Target, a DUF2171 domain-containing protein from a Deltaproteobacteria bacterium: MDNQDRPAPPAASAPADQFYRGRIVRLSSGRQSGVVQSYSTGREIPFAFAHVVVLGDKRRFDDLHIATEVAYDVSWTSSGLRISVMKILN

Starting design, an 87-residue minibinder: QNFYDLRNFEPIPGPANGAVAVIREAFDKYPDIEDVLEEIGKKLGAAIIPPIRYSDGSVALQVHLTDDLVLVFDVKTRQARWYRRKQ

The site combined a group of target strands, bearing Tyr20, Arg43 and the stretch from Tyr72 to Trp76, with the target's N-terminal loop around Arg6 and Pro9. The binder's second helix lay against those strands, while its second strand ran from target Trp76 toward the loop. All structures and outcomes here were computed, and none was confirmed by experiment.

## Variant 1: position 48

I48A ranked far better than the starting design and became the incumbent. Binder Ile48, in the second strand, had packed on target Trp76 and shared a backbone hydrogen bond with it, whereas alanine only grazed it. The pose shifted, giving up some packing but adding hydrogen bonds from binder Asp32, Ile33 and Glu34 to target Ser40, Tyr20 and Ser38, respectively. Removing bulk probably let the helix settle more favorably.

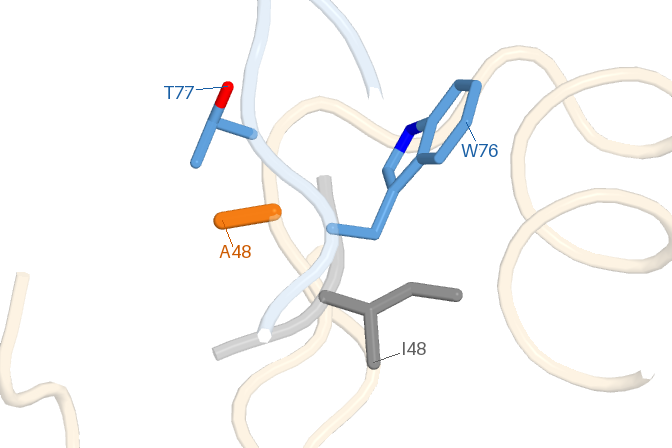
I48A beside target Trp76 and Thr77, with the old side chain gray, the new one orange and target residues blue. Dashes in these pictures mark polar contacts in a single prediction; the description keeps to bonds found in a majority of the models.

## Variant 2: position 60

A60P ranked far worse than the incumbent. Binder Ala60, in the third strand, had no consistent target contact, yet the variant could not be placed with confidence. Proline lacks a backbone amide hydrogen and may have disrupted the binder's own sheet.

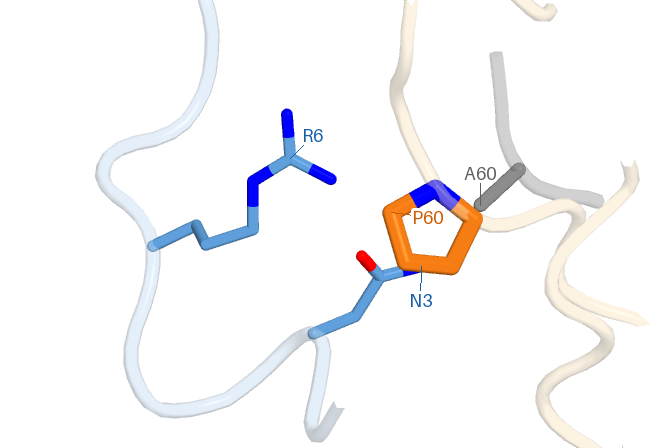
A60P overlaid on the earlier pose, with target Asn3 and Arg6.

## Variant 3: positions 34 and 41

Together, E34D and G41V ranked far worse, with no reliable pose. Binder Glu34 had reached from the helix to hydrogen-bond with target Ser38, Thr41 and Tyr72, while binder Gly41 skimmed target Trp76. Aspartate may have been too short, or valine too bulky; the pair could not distinguish these explanations.

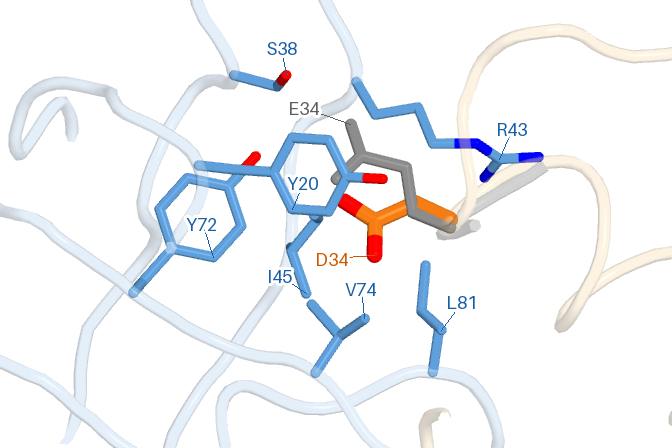
E34D overlaid near target Ser38, Arg43, Ile45 and Tyr72.

## Variant 4: positions 34 and 38

The combination of E34V and E38I also ranked far worse, and its placement was uncertain. Binder Glu38 had formed a salt bridge with target Arg43 and leaned on Trp76. Branched hydrocarbons could reproduce neither that bridge nor the hydrogen bonds of binder Glu34, so lost polar pairing was a plausible cause.

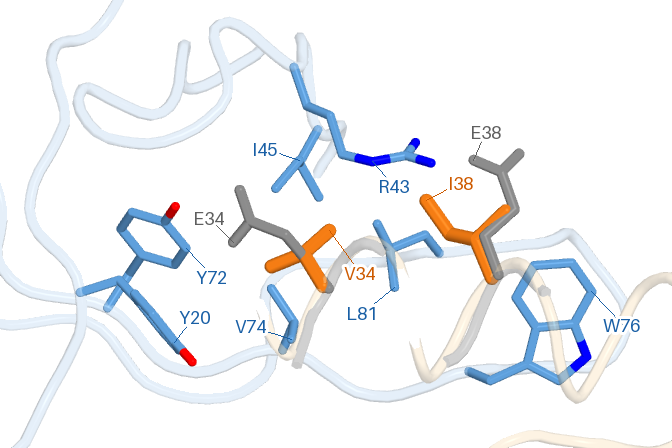
E34V and E38I overlaid near target Arg43, Tyr72 and Trp76.

## Variant 5: positions 35 and 54

D35S with Y54H ranked about level with the incumbent, which was retained. Binder Asp35's salt bridge to target Arg43 dwindled to a light touch, as did binder Tyr54's packing on the loop around target Arg6. The hydrogen bonds gained with I48A also disappeared, although binder Glu34 regained packing on target Leu81. Those lost contacts seemed individually less essential than they looked.

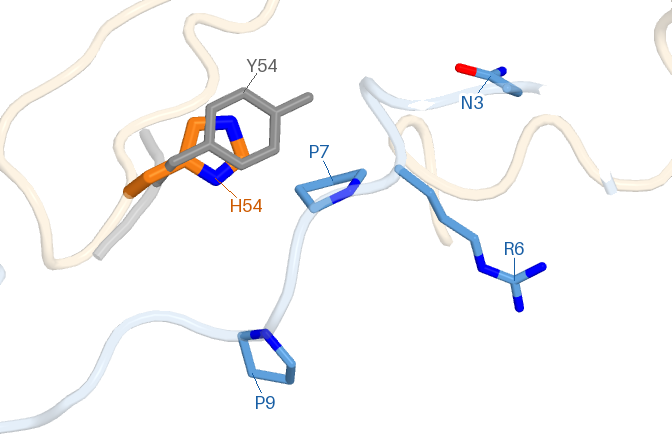
Y54H beside target Asn3, Arg6, Pro7 and Pro9.

## Variant 6: positions 4 and 35

With Y4F and D35E, the design ranked far worse. Binder Tyr4 had brushed target Ala8, and phenylalanine made no lasting contact. The longer acid at binder position 35 kept the charge but lost the bridge to target Arg43, merely grazing Thr41. The pose moved, and binder Leu37 came off target Ser75; neither mutation could be blamed separately.

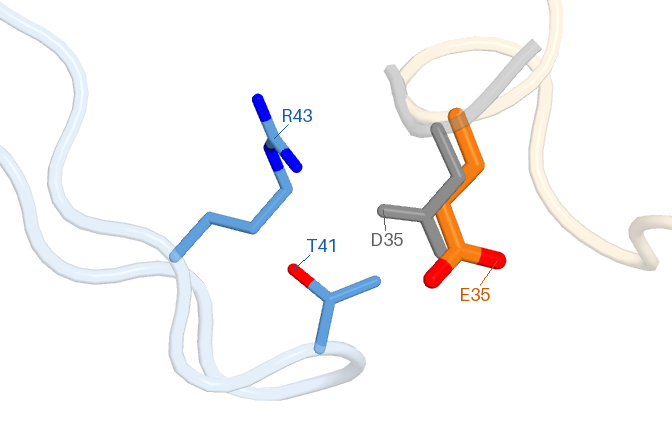
D35E beside target Thr41 and Arg43.

## Variant 7: positions 34 and 54

Pairing E34V with Y54R ranked far worse and yielded no dependable complex. Valine again removed the hydrogen-bonding group of binder Glu34. Arginine replaced the binder ring that had packed on target Arg6 and Pro9, potentially setting like charges side by side. Either change could have been responsible.

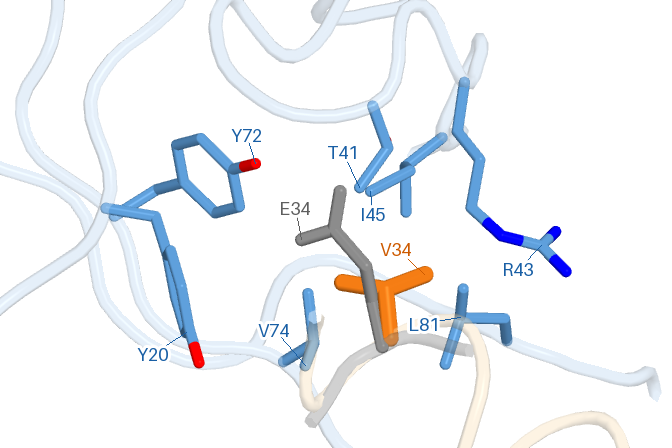
E34V overlaid near target Thr41, Arg43, Ile45 and Tyr72.

## Variant 8: position 35

D35T alone ranked far worse, leaving the pose unresolved. It removed the binder's acid opposite target Arg43, but so had serine in variant 5, without a comparable penalty. Charge loss was therefore an incomplete explanation; threonine's branching close to the backbone may have suited this helical position poorly.

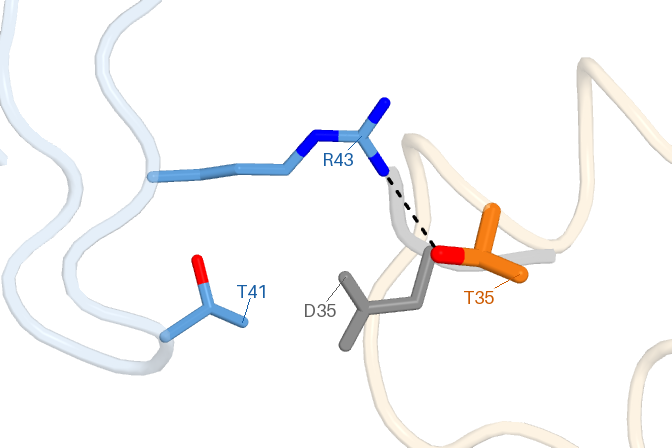
D35T with target Thr41 and Arg43.

## Variant 9: positions 33 and 34

The I33F and E34K variant ranked far worse and had no convincing placement. Binder Ile33 had packed on target Tyr20 and hydrogen-bonded to it through the backbone, an arrangement a larger ring might have crowded. Lysine reversed the charge of binder Glu34 next to target Arg43, offering another likely source of trouble.

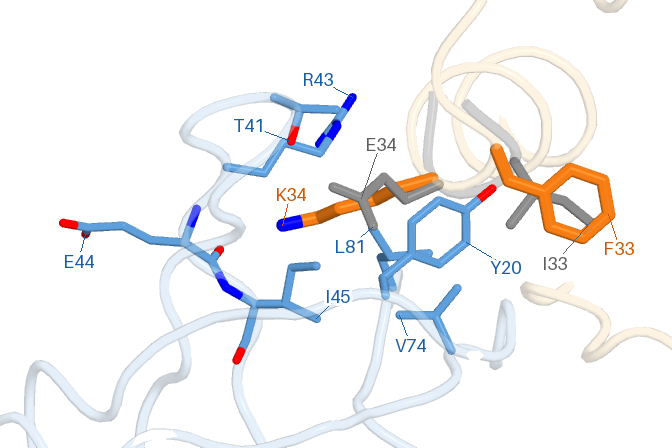
I33F and E34K overlaid near target Tyr20, Thr41 and Arg43.

## Variant 10: position 41

G41L ranked far worse. Binder Gly41 had made only glancing contact with target Trp76, and leucine produced no trustworthy pose. Together with the earlier valine variant, this suggested that the helix had little room for a large side chain here.

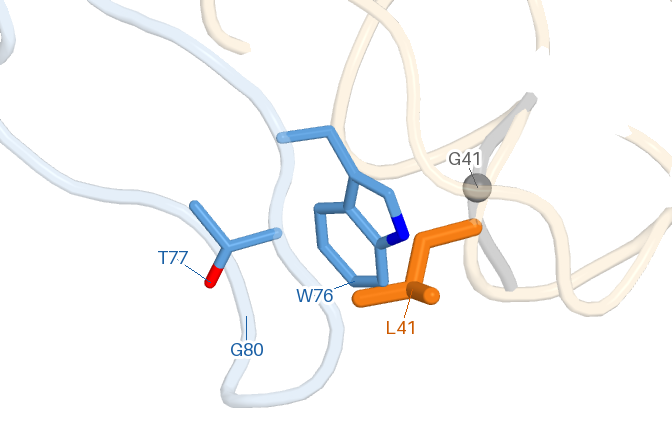
G41L overlaid near target Trp76, Thr77 and Gly80.

## Variant 11: positions 6 and 72

L6I plus V72I ranked worse. Neither binder residue had steadily touched the target; afterward, Ile6 brushed target Pro7 and Ala8, while Ile72 stayed out of contact. Binder Asp32 lost its hydrogen bond to target Ser40, and binder Glu34 traded packing on target Thr41 for Tyr72. The cost may thus have been indirect.

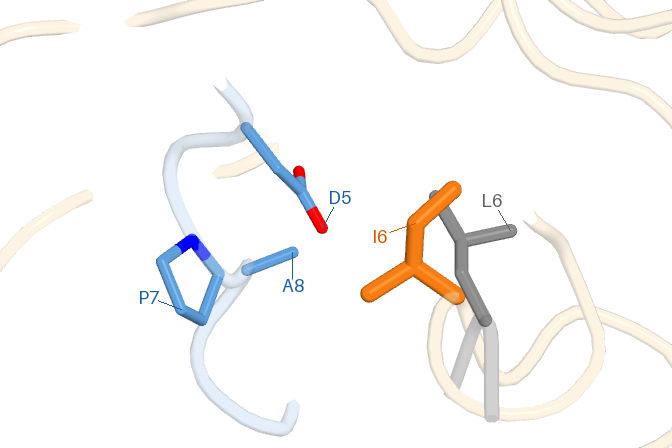
L6I beside target Asp5, Pro7 and Ala8.

## Variant 12: position 46

A46P ranked far worse, with no credible pose. Binder Ala46, in the loop after the helix, had made a backbone hydrogen bond to target Trp76. Proline restricts backbone angles and cannot donate such a bond, so it probably disturbed the approach to this target strand.

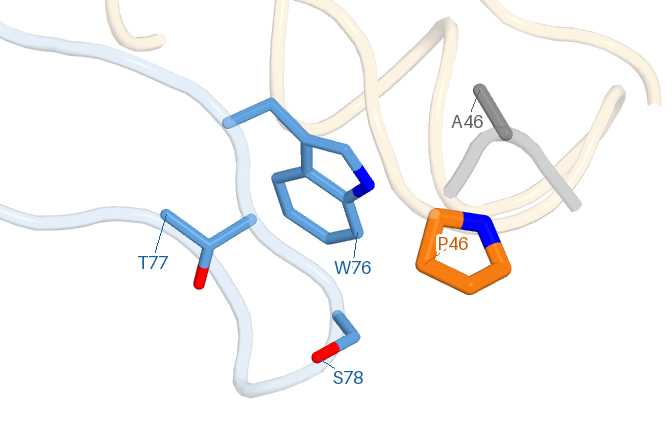
A46P overlaid near target Trp76, Thr77 and Ser78.

## Variant 13: positions 35 and 38

Introducing D35E and E38R gave a design that ranked far worse and could not be docked confidently. Both original binder acids had formed salt bridges with target Arg43. One was now lengthened and the other replaced by a positive charge, which plausibly turned attraction into repulsion.

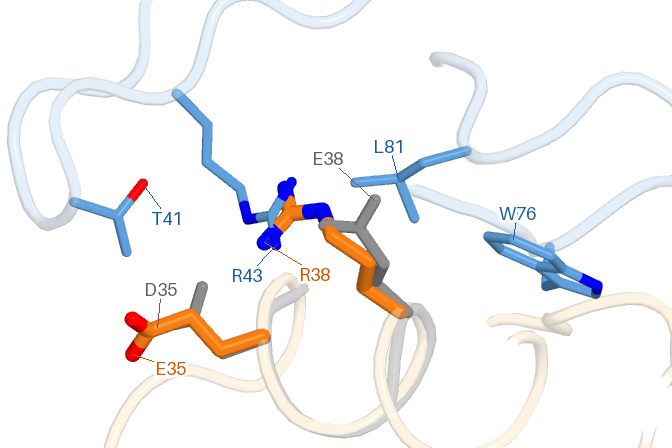
D35E and E38R overlaid near target Thr41, Arg43 and Trp76.

## Variant 14: position 3

F3Y, the addition of a single hydroxyl, ranked far worse. Binder Phe3 sat in the N-terminal loop without a persistent target contact, yet the variant had no well-defined pose. The contacts did not explain this result.

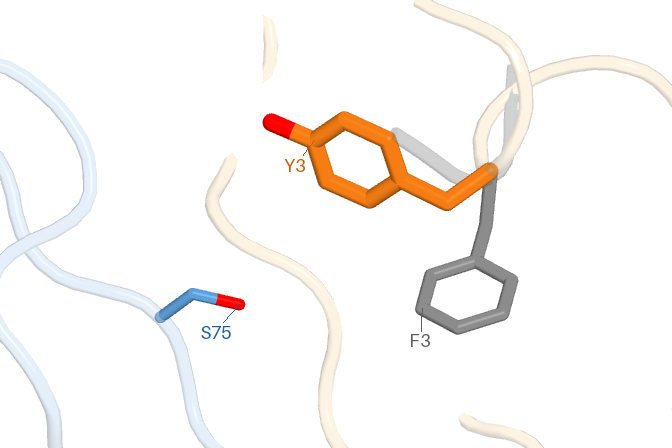
F3Y overlaid on the earlier pose, with target Ser75.

## Variant 15: positions 46 and 83

A46F combined with Y83K ranked far worse, and no pose was secure. Phenylalanine added bulk where the binder's backbone met target Trp76. Lysine replaced binder Tyr83, which had hydrogen-bonded to target Asp2 from the fifth strand. Although lysine can pair with aspartate, that possibility did not rescue the combination.

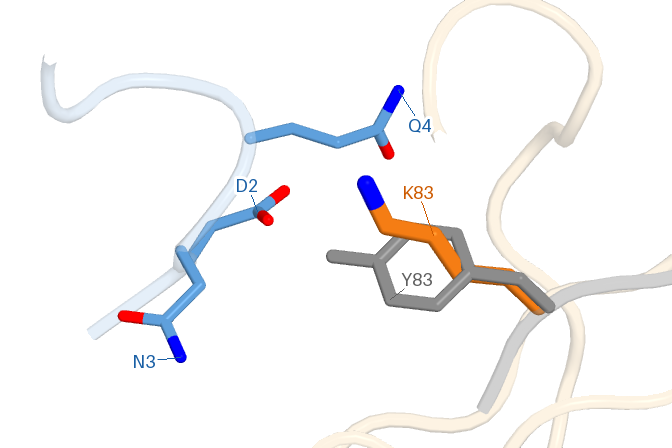
Y83K overlaid near target Asp2, Asn3 and Gln4.

## Variant 16: positions 2 and 32

N2P with D32F ranked better, and both passed into the new incumbent. Binder position 2 had no steady target contact before or after. Just ahead of the helix, binder Asp32 had hydrogen-bonded to target Ser40 and packed on Tyr20 and Thr41; phenylalanine instead packed on Ser40 and Thr41. A broad ring may have covered this edge well, though proline could also have helped by stiffening the binder's terminus.

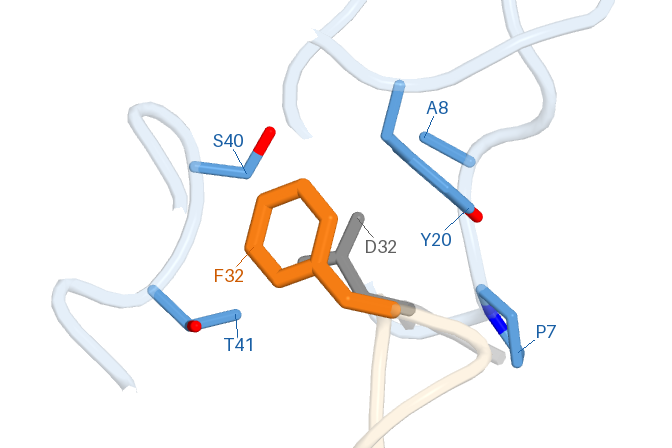
D32F beside target Tyr20, Ser40 and Thr41.

## Variant 17: positions 38 and 78

Against that incumbent, E38K and R78N ranked far worse, without a confident placement. Binder Arg78 had no regular target contact, whereas binder Glu38 had paired with target Arg43 and packed on Trp76. Charge reversal was the likelier culprit, consistent with E38R, though neither was tested alone.

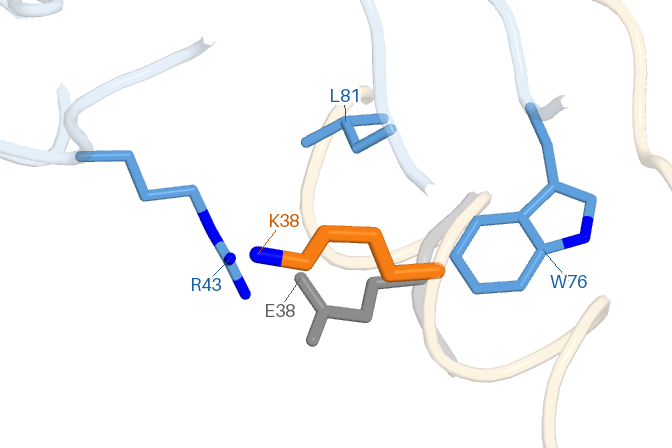
E38K overlaid near target Arg43, Trp76 and Leu81.

## Variant 18: positions 32 and 51

The F32L and P51A pair ranked far worse, with the binder's position left uncertain. Leucine removed the binder ring lying on target Ser40 and Thr41. Alanine replaced binder Pro51, which had packed on target Val74 and Ser75. Reduced surface at either place, or a looser second strand, could have accounted for the drop.

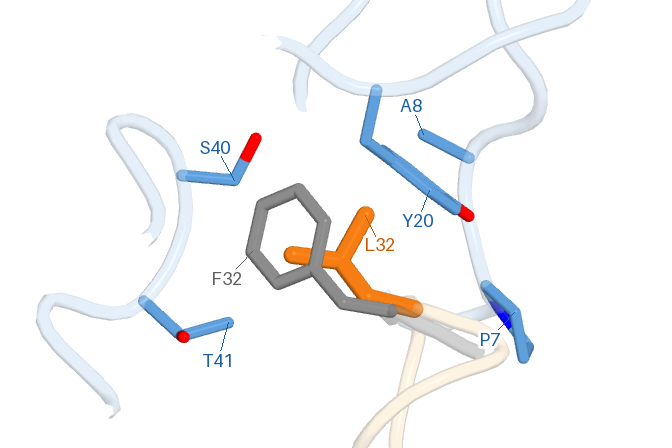
F32L overlaid near target Tyr20, Ser40 and Thr41.

## Variant 19: positions 3 and 50

F3Y together with P50N ranked better, and both were kept. Binder Pro50 had scarcely reached target Ser75, whereas asparagine hydrogen-bonded to it. The pose shifted: binder Pro51 left target Ser75, binder Glu34 packed on target Leu81, and binder Tyr54 gained a hydrogen bond to the backbone of target Arg6. Binder Tyr3 made no steady contact and had fared badly alone, so asparagine was the likelier contributor, although the background had also changed.

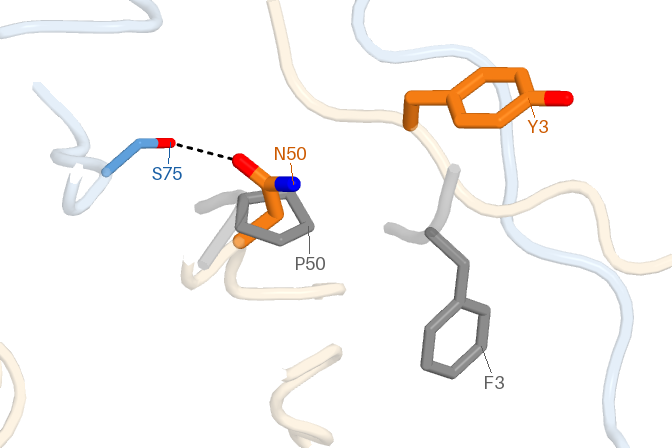
P50N and F3Y, shown with target Ser75.

## The resulting design

Variant 19 was the best overall. Carrying N2P, F3Y, D32F, I48A and P50N, it ranked far better than the start and had a confidently predicted interface.

Final sequence: QPYYDLRNFEPIPGPANGAVAVIREAFDKYPFIEDVLEEIGKKLGAAAINPIRYSDGSVALQVHLTDDLVLVFDVKTRQARWYRRKQ

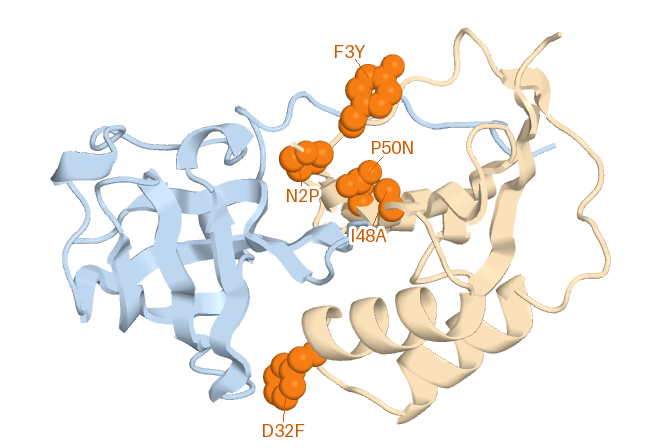
The final complex, with the target pale blue, the binder pale orange and side chains that differ from the start as orange spheres.

## What the target wants

Along the binder's helix, the predictions favored Glu34, with the reach to hydrogen-bond to target Ser38, Thr41 and Tyr72, and the acids Asp35 and Glu38 facing target Arg43. Every variant replacing Glu34 or Glu38 ranked far worse, though each carried a second mutation. Serine at position 35 was tolerated in one combination. Around these polar contacts, binder Phe32 and Ile33 covered target Tyr20, and binder Leu37 packed on target Val74 and Leu81.

Near target Trp76, the models preferred small binder side chains, Gly41, Ala46 and Ala48, with the backbone at positions 46, 47 and 49 hydrogen-bonding to target Trp76 and Ser78. Farther along, the best design offered a polar Asn50 to target Ser75 and a basic Arg53 to target Asp73, while binder Tyr54, Asp56 and Ser58 gathered around target Arg6.

The predictions argued against positive charge opposite target Arg43, added bulk beside target Trp76, threonine or glutamate at binder position 35, and proline at binder positions 46 or 60.